Designing a minibinder against a DUF3299 domain-containing protein

A phenylalanine on a loop of the target, a DUF3299 domain-containing protein, lies cradled by side chains from two helices and a loop of the 72-residue starting minibinder. All structures and binding effects described here are computed, not measured.

Target sequence: MAACAILPILTPAPVFAHDEDIFAPVPENGLSWEVLMSSDAIEWTDEATGTQHLRPAYSAEVVAQRGKKVTVAGFMMATTEAAEQDHFLLFASPPDCLFHMTVGPTRFIEVRMDKPIALRTGAITITGHLELVDQPKGGVFYRISDGHTVGTH

Starting binder: MEEVYEMLRELKKKFPEFSYANLLMEFILDSFIERLKKDGKEEEEIEEKAKKRLSSYFRGAESARRERERRQ

Folding the sequences together gives this model.
């Protein structure tokens, strides 16, 4: 039995959190996903009913943005079959499927646009008013209202 | 529509490892159904389309589970 120096095992960066997550670029004077992802999700299951509960624990940095006009770049995911969308999800990383993405309520924003836009596969930049949902349904923490695109010509 | 939501409950039970994806799918399904209602679609058509969407989710979850198992 050889005595050896015990080094802490350096875990490689999580594969999907570091190597597979391509984030949309932060627009000038925009709100970054680093900030949005600084909040936590608190989960628990009601053992009497089996119901899973999820509530936000918003960071101070995120709370400071509540109700303000923000600019965020991200990737669209449609919620309907329509060619143009006025209600969609905006993800920090490209959504290829729900199961390959590092999924969590701080990694997407529900967007409600002023006017419908065509689906786009590349990053888009949206400006609108940031809402923090206090009692989320479906795990939606962040919402942008009165959304419009920026710099898309 | 009772059958669609029963199907959703069964999917969430079958794939507990995708808890966040399940929650998001529930939100997407609700949005999809509400839009079809707003567009004046009949309940039978809405139910059929919703079931197709859930079937696609089921196949995606199964494929993702299989992929995870292959990487281990």
């Amino acid at each position: 039995m050889a005595a050896c120096a015990i080094l802490p095992i350096l875990t490689p960066a999580p594969v999907f959190a570091h190597d597979e997550d391509i984030f949309a670029p932060v627009p000038e004077n925009g709100l970054s996903w680093e900030v949005l992802m600084s909040s936590d999700a608190i989960e628990w299951t009601d053992e009497a009913t089996g119901t899973q509960h999820l509530r936000p624990a918003y960071s101070a940095e995120v709370v400071a943005q509540r109700g303000k006009k923000v600019t965020v770049a991200g990737f669209m995911m449609a919620t309907t079959e329509a060619a143009e969308q006025d209600h969609f999800l905006l993800f920090a990383s490209p959504p290829d499927c729900l199961f390959h993405m590092t999924v969590g309520p701080t990694r997407f924003i529900e967007v409600r646009m002023d006017k419908p836009i065509a689906l786009r596969t590349g990053a888009i930049t949206i400006t609108g008013h940031l809402e923090l949902v206090d009692q989320p349904k479906g795990g939606v923490f962040y919402r942008i209202s009165d959304g419009h695109t920026v710099g898309t010509h | 529509m009772e059958e669609v939501y029963e199907m959703l409950r069964e999917l969430k039970k079958k794939f507990p490892e995708f808890s966040y994806a399940n929650l998001l799918m529930e939100f997407i399904l609700d949005s999809f159904i509400e839009r079809l209602k707003k567009d004046g679609k009949e309940e039978e058509e809405i139910e059929e389309k919703a079931k197709k969407r859930l079937s696609s989710y089921f196949r995606g979850a199964e494929s993702a589970r299989r992929e995870r198992e292959r990487r281990q």

That phenylalanine is the target's F99. The binder's second helix runs past it and across the target's strand residues L54, L89, F91 and F108, while the third helix meets the target's L98, F99 and E81. Each design is made from the running best, initially the starting binder, and compared with it.

1. What does E26Q+S31A do in the second helix, where E26 has no lasting target contact and S31 only grazes the target's T79 and H87? Computed binding is about the same, so neither change is kept. A31 rests against T79 and Q26 stays free of the target, suggesting that the serine hydroxyl contributes little.

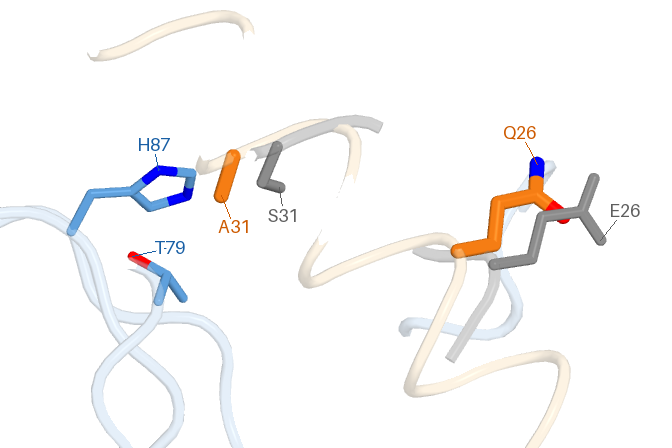
S31A+E26Q near target T79 and H87, with old side chains in gray, new ones in orange and target residues in blue. Each close-up shows one of several predicted models, with close polar atoms joined by dashes; the text follows the consensus of the predictions, so the two can differ.

2. How does L24E+F27W+E67P fare, when L24 lies against the target's L89, F91, L98 and F108, F27 meets its H87, L89, E110, G138 and V140, and E67 has no regular partner? The design is predicted to bind worse and is dropped. It cannot be placed reliably on the target. Burying a charge in a hydrophobic patch is a likely cause, though proline may also disturb the third helix.

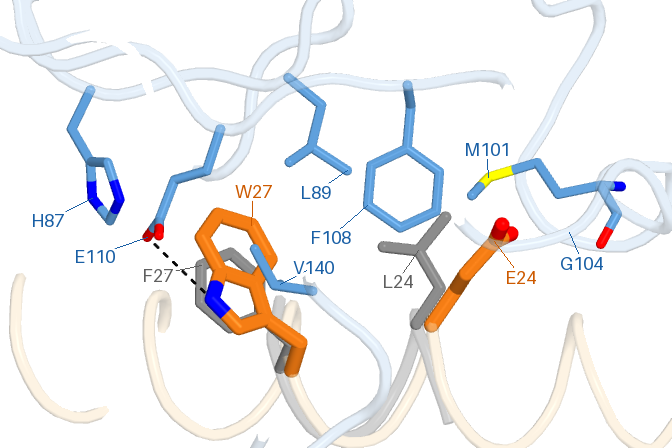
L24E+F27W with target residues including H87, L89, F108 and E110.

3. What follows from R35H+K49S, given that R35 touches the target's T80 and K49 forms a salt bridge with its E81? The calculation has no real preference, and the running best stands. H35 still touches T80, but both S49 and the binder's F32 lack contact with E81, so that salt bridge appears dispensable here.

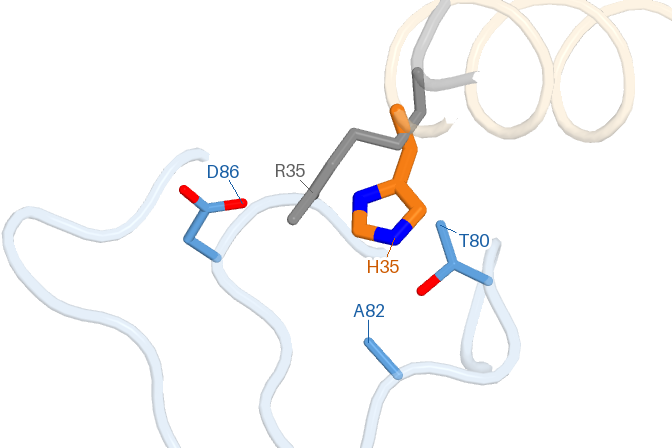
R35H beside target T80, A82 and D86.

4. What about L24F+E67Y, which puts aromatic rings in place of the leucine on the target's hydrophobic patch and the unengaged glutamate on the third helix? Computed binding goes down, and both are discarded. No dependable binding arrangement emerges. Phenylalanine may be too bulky for the space leucine fills, although its effect is not separated from that of E67Y.

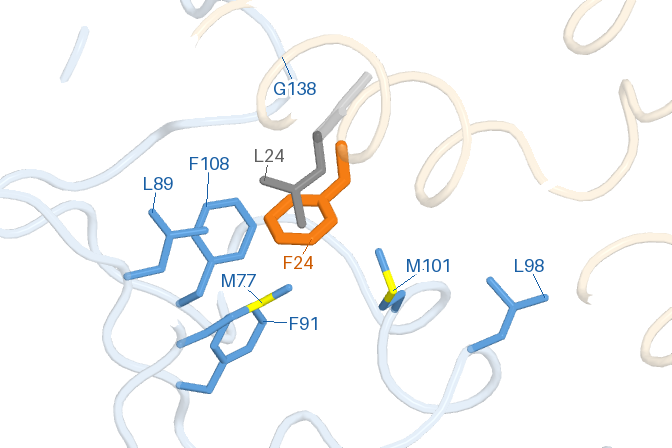
L24F among target residues including L89, F91, L98 and F108.

5. Does L23M+R35K+S56E matter, with L23 touching the target's L54, R35 its T80, and S56 nothing consistently? Predicted affinity hardly moves, so none is kept. M23 retains L54 and also reaches the target's Q52, G138 and G139, while K35 stays on T80 and E56 remains free. Methionine seems an adequate hydrophobic substitute, but extra contacts need not bring a gain.

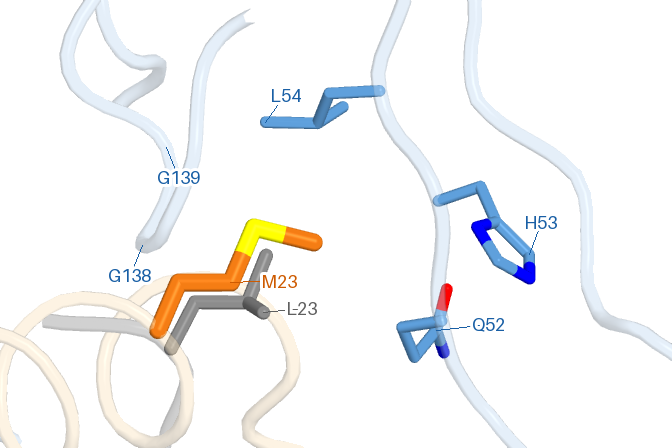
L23M with target Q52, H53, L54, G138 and G139.

6. What happens when Y20L+F32R+Y57W replaces three aromatics: Y20 on the target's L54, V103, G104 and P105, F32 on its E81, and Y57 on its L98 and F99? The combination is disfavored by the calculation and set aside. The binder's placement becomes uncertain, leaving no contacts to show which change is responsible.

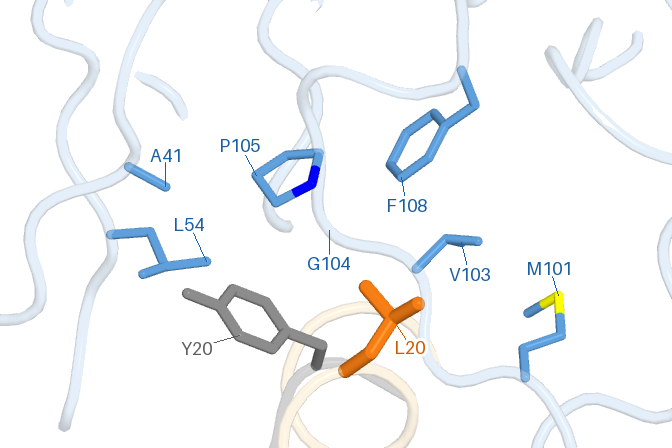
Y20L near target residues including L54, V103, G104 and P105.

7. What does Y57M do alone, exchanging the ring against the target's L98 and F99 for a flexible chain? Computed binding holds level, and the tyrosine stays. M57 only brushes F99, but the binder's S63 gains a hydrogen bond to the target's H100 and its A64 leans on the same histidine. These contacts may offset the loss.

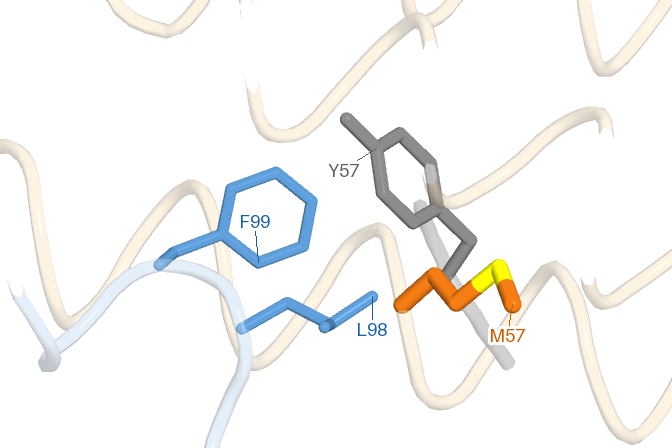
Y57M beside target L98 and F99.

8. How does L23E fare, placing a carboxylate where leucine meets the target's L54? It is expected to reduce affinity and is not kept. The model no longer settles on a trustworthy complex. Since this is a lone change, position 23 is responsible, probably because a charge gives up water there without finding a partner.

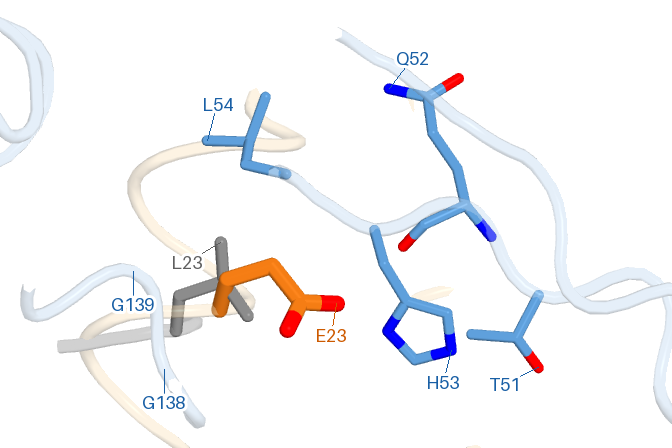
L23E with target residues including Q52, L54 and G138.

9. What comes of F27W+K49Y, which enlarges the ring by the target's H87, L89 and V140 and replaces the lysine paired with its E81? The design is predicted to bind about as well, leaving the running best in place. W27 keeps the old contacts and adds the target's T79, and Y49 hydrogen-bonds to E81. Elsewhere, binder F32 gains target T80 while binder Y57 loses target L98. Position 27 evidently has room for tryptophan, which points to the other changes as the trouble in design 2.

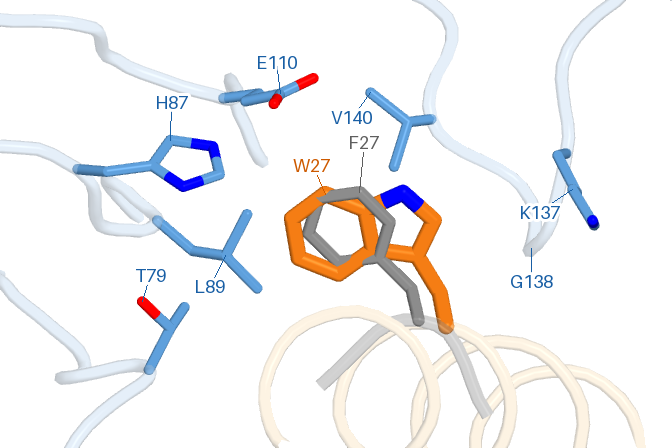
F27W among target residues including T79, H87, L89, E110 and V140.

10. And L23K+Y57H, which alters the leucine on the target's L54 and the tyrosine on its L98 and F99? Computed binding goes down, so the pair is dropped. The bound arrangement is too uncertain to read. Together with L23E, this suggests that position 23 suits neither charge, though H57 may contribute.

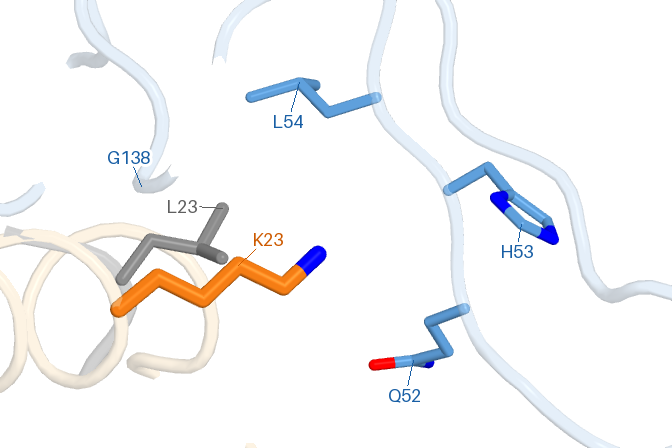
L23K near target Q52, H53, L54 and G138.

11. What is the effect of Y20S+S31K, shrinking the tyrosine on the target's L54 and V103 to P105 while lengthening the serine near its T79 and H87? Expected affinity is essentially unchanged, and neither is carried forward. S20 keeps only a faint touch on V103, whereas K31 forms a salt bridge with the target's E110. A loss and a gain may cancel.

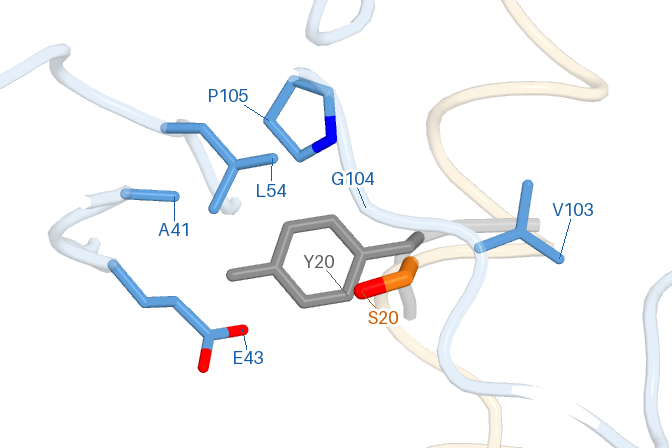
Y20S with target residues including L54, V103, G104 and P105.

12. How does S31L+I46V compare, when S31 only skims the target's T79 and H87 and I46, on the third helix, has no lasting target contact? It is predicted to bind better and becomes the running best. L31 lies against both T79 and H87, although binder L24 loses target L98. Leucine plausibly fills space that serine leaves open. V46 remains off the interface, but an indirect contribution cannot be excluded.

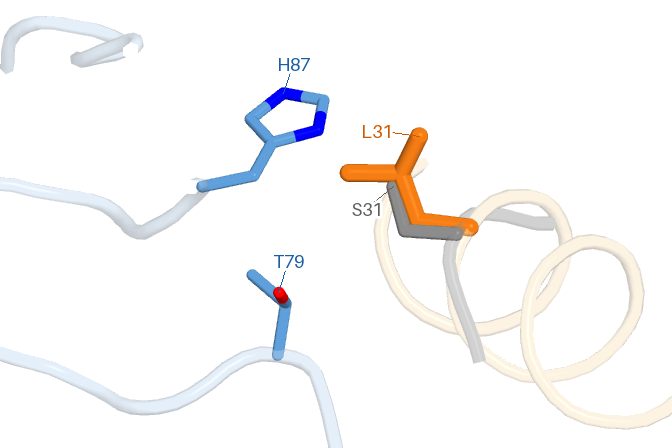
S31L beside target T79 and H87.

13. What does Y20W+L31S+G60W do, with Y20 on the target's L54, G104 and P105, L31 on its T79 and H87, and G60 just reaching its F99? The calculation disfavors it, and it is discarded. W20 spreads to the target's A41, E43 and T102, and W60 meets its L98 and T102. However, S31 lacks the H87 contact, and the binder's F18, A21 and Y57 all lose F99. The added bulk may disrupt that cradle, on top of any cost of removing L31.

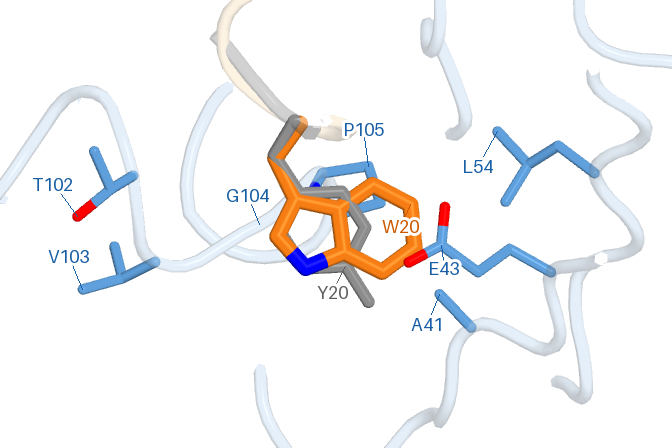
Y20W among target residues including A41, E43, L54 and T102.

14. What about L23S, a small, uncharged replacement for the leucine that now touches the target's Q52, L54 and G138? This design is predicted to bind worse, so leucine remains. S23 scarcely reaches G138, and the binder's S19 loses its hydrogen bond to the target's E43. Avoiding charge is apparently not enough, and the position seems to need hydrophobic bulk.

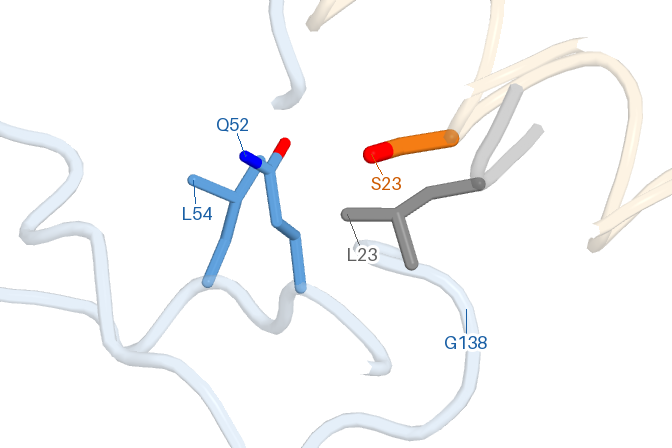
L23S with target Q52, L54 and G138.

15. What follows when S19M replaces the serine, early in the second helix, that hydrogen-bonds to the target's E43? Computed binding goes up, and M19 joins the running best. It stretches along the target's E43, Q52, H53 and L54. Binder Y20 now hydrogen-bonds to E43, and binder P16 gains a backbone hydrogen bond to Q52. The likely benefit is broader coverage of the strands while E43 keeps a polar partner.

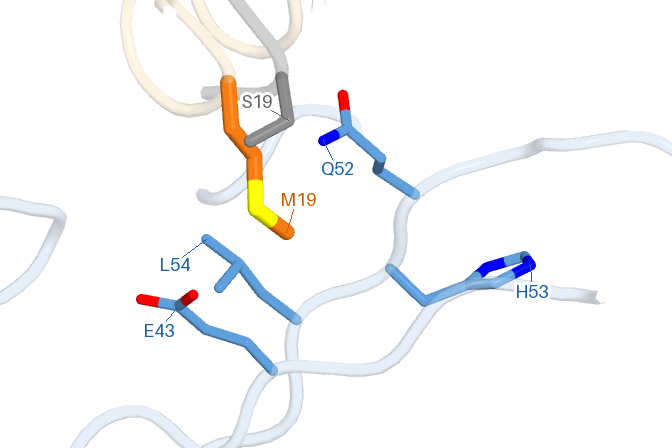
S19M beside target E43, Q52, H53 and L54.

16. How does Y20D+L23I+R35K fare, with Y20 on the target's E43, L54, T102, G104 and P105, L23 on its L54 and G138, and R35 touching its T80 and salt-bridging its D86? The set is expected to reduce affinity and is dropped. The binder shifts: D20 touches only the target's V103, K35 keeps T80 without D86, and I23 retains its neighbors. Binder P16, A21 and L24 lose target Q52, F99 and L89, respectively. Repulsion between D20 and E43 is plausible, but the changes are not separated.

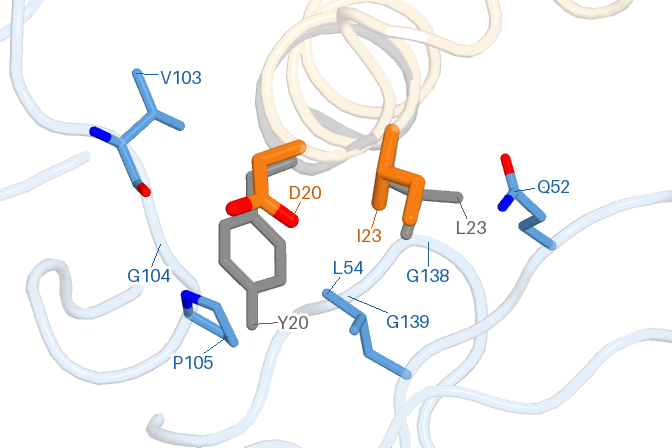
Y20D+L23I near target residues including L54, V103, P105 and G138.

17. What results from A21S+K51L+Y57F, given that A21 and Y57 both rest on the target's L98 and F99 and K51 has no regular target partner? It is favored by the calculation, and all three changes enter the running best. S21 and F57 preserve those contacts, S21 adds a hydrogen bond to the L98 backbone, and L51 stays clear of the target. Binder L24 and I28 gain target V103 and L98, respectively, and binder S63 hydrogen-bonds to target H100. The S21 hydroxyl may anchor the loop, though no single change can claim the credit.

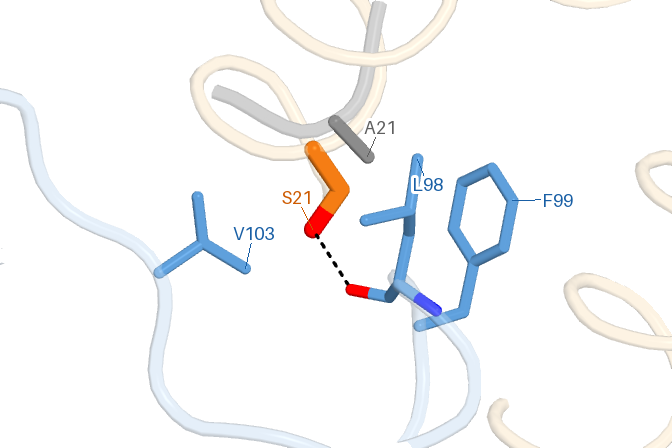
A21S with target L98, F99 and V103.

18. What does M19Q+F32W do, replacing the methionine along the target's E43, Q52, H53 and L54 and the phenylalanine on its E81? Computed binding goes down, and neither is kept. Q19 touches only Q52, and W32 moves to the target's T80. The binder's L23 also loses L54, and its K49 loses the E81 salt bridge. A polar amide may cover the strands less well than methionine, but the larger ring could share the blame.

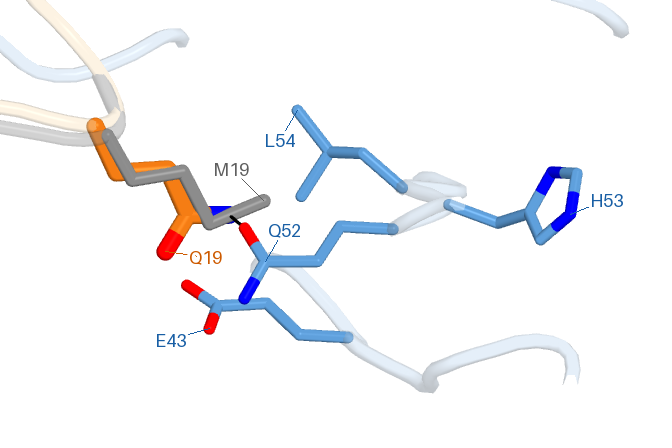
M19Q beside target E43, Q52, H53 and L54.

The best design overall is design 17, which carries S19M+A21S+S31L+I46V+K51L+Y57F. It is predicted to bind far better than the starting binder, and its interface is modelled with confidence.

Final binder: MEEVYEMLRELKKKFPEFMYSNLLMEFILDLFIERLKKDGKEEEEVEEKALKRLSSFFRGAESARRERERRQ

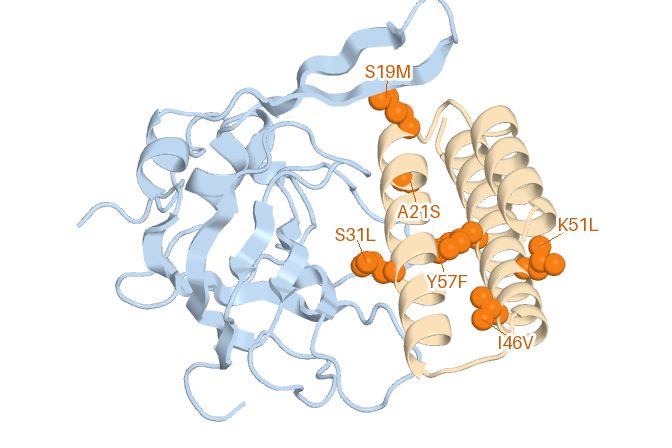
The whole final complex, with the target in pale blue, the binder in pale orange and side chains that differ from the start as orange spheres.

The predictions favor a largely hydrophobic face along the binder's second helix. At its center, L24 and I28 cover the target's patch around L89 and L98, with an aromatic ring at binder position 27 beside the target's E110 and V140. Position 23 has the clearest requirement: leucine or methionine serves against the target's L54, whereas glutamate or serine alone lowers computed binding. Methionine at 19 extends this face over the target's strands and is the only gain traced to a single change. Next to it, Y20 supplies a hydrogen bond to the target's E43, and farther along, leucine at 31 appears to suit the target's T79 and H87.

Around the target's L98 and F99, the favored arrangement has aromatic side chains at binder positions 18 and 57 and small ones at 21, 61 and 64, with S21 bonding to the loop backbone and S63 and E67 to the target's H100. The binder's R35 and K49 form salt bridges to the target's D86 and E81, although replacing both in the starting binder makes little predicted difference.

The calculations argue against charge or a small polar residue at binder position 23. Less certainly, because these changes come in combinations, they also argue against charge or a bulky ring at 24, an acid at 20, glutamine at 19, and added bulk that opens the cradle around the target's F99.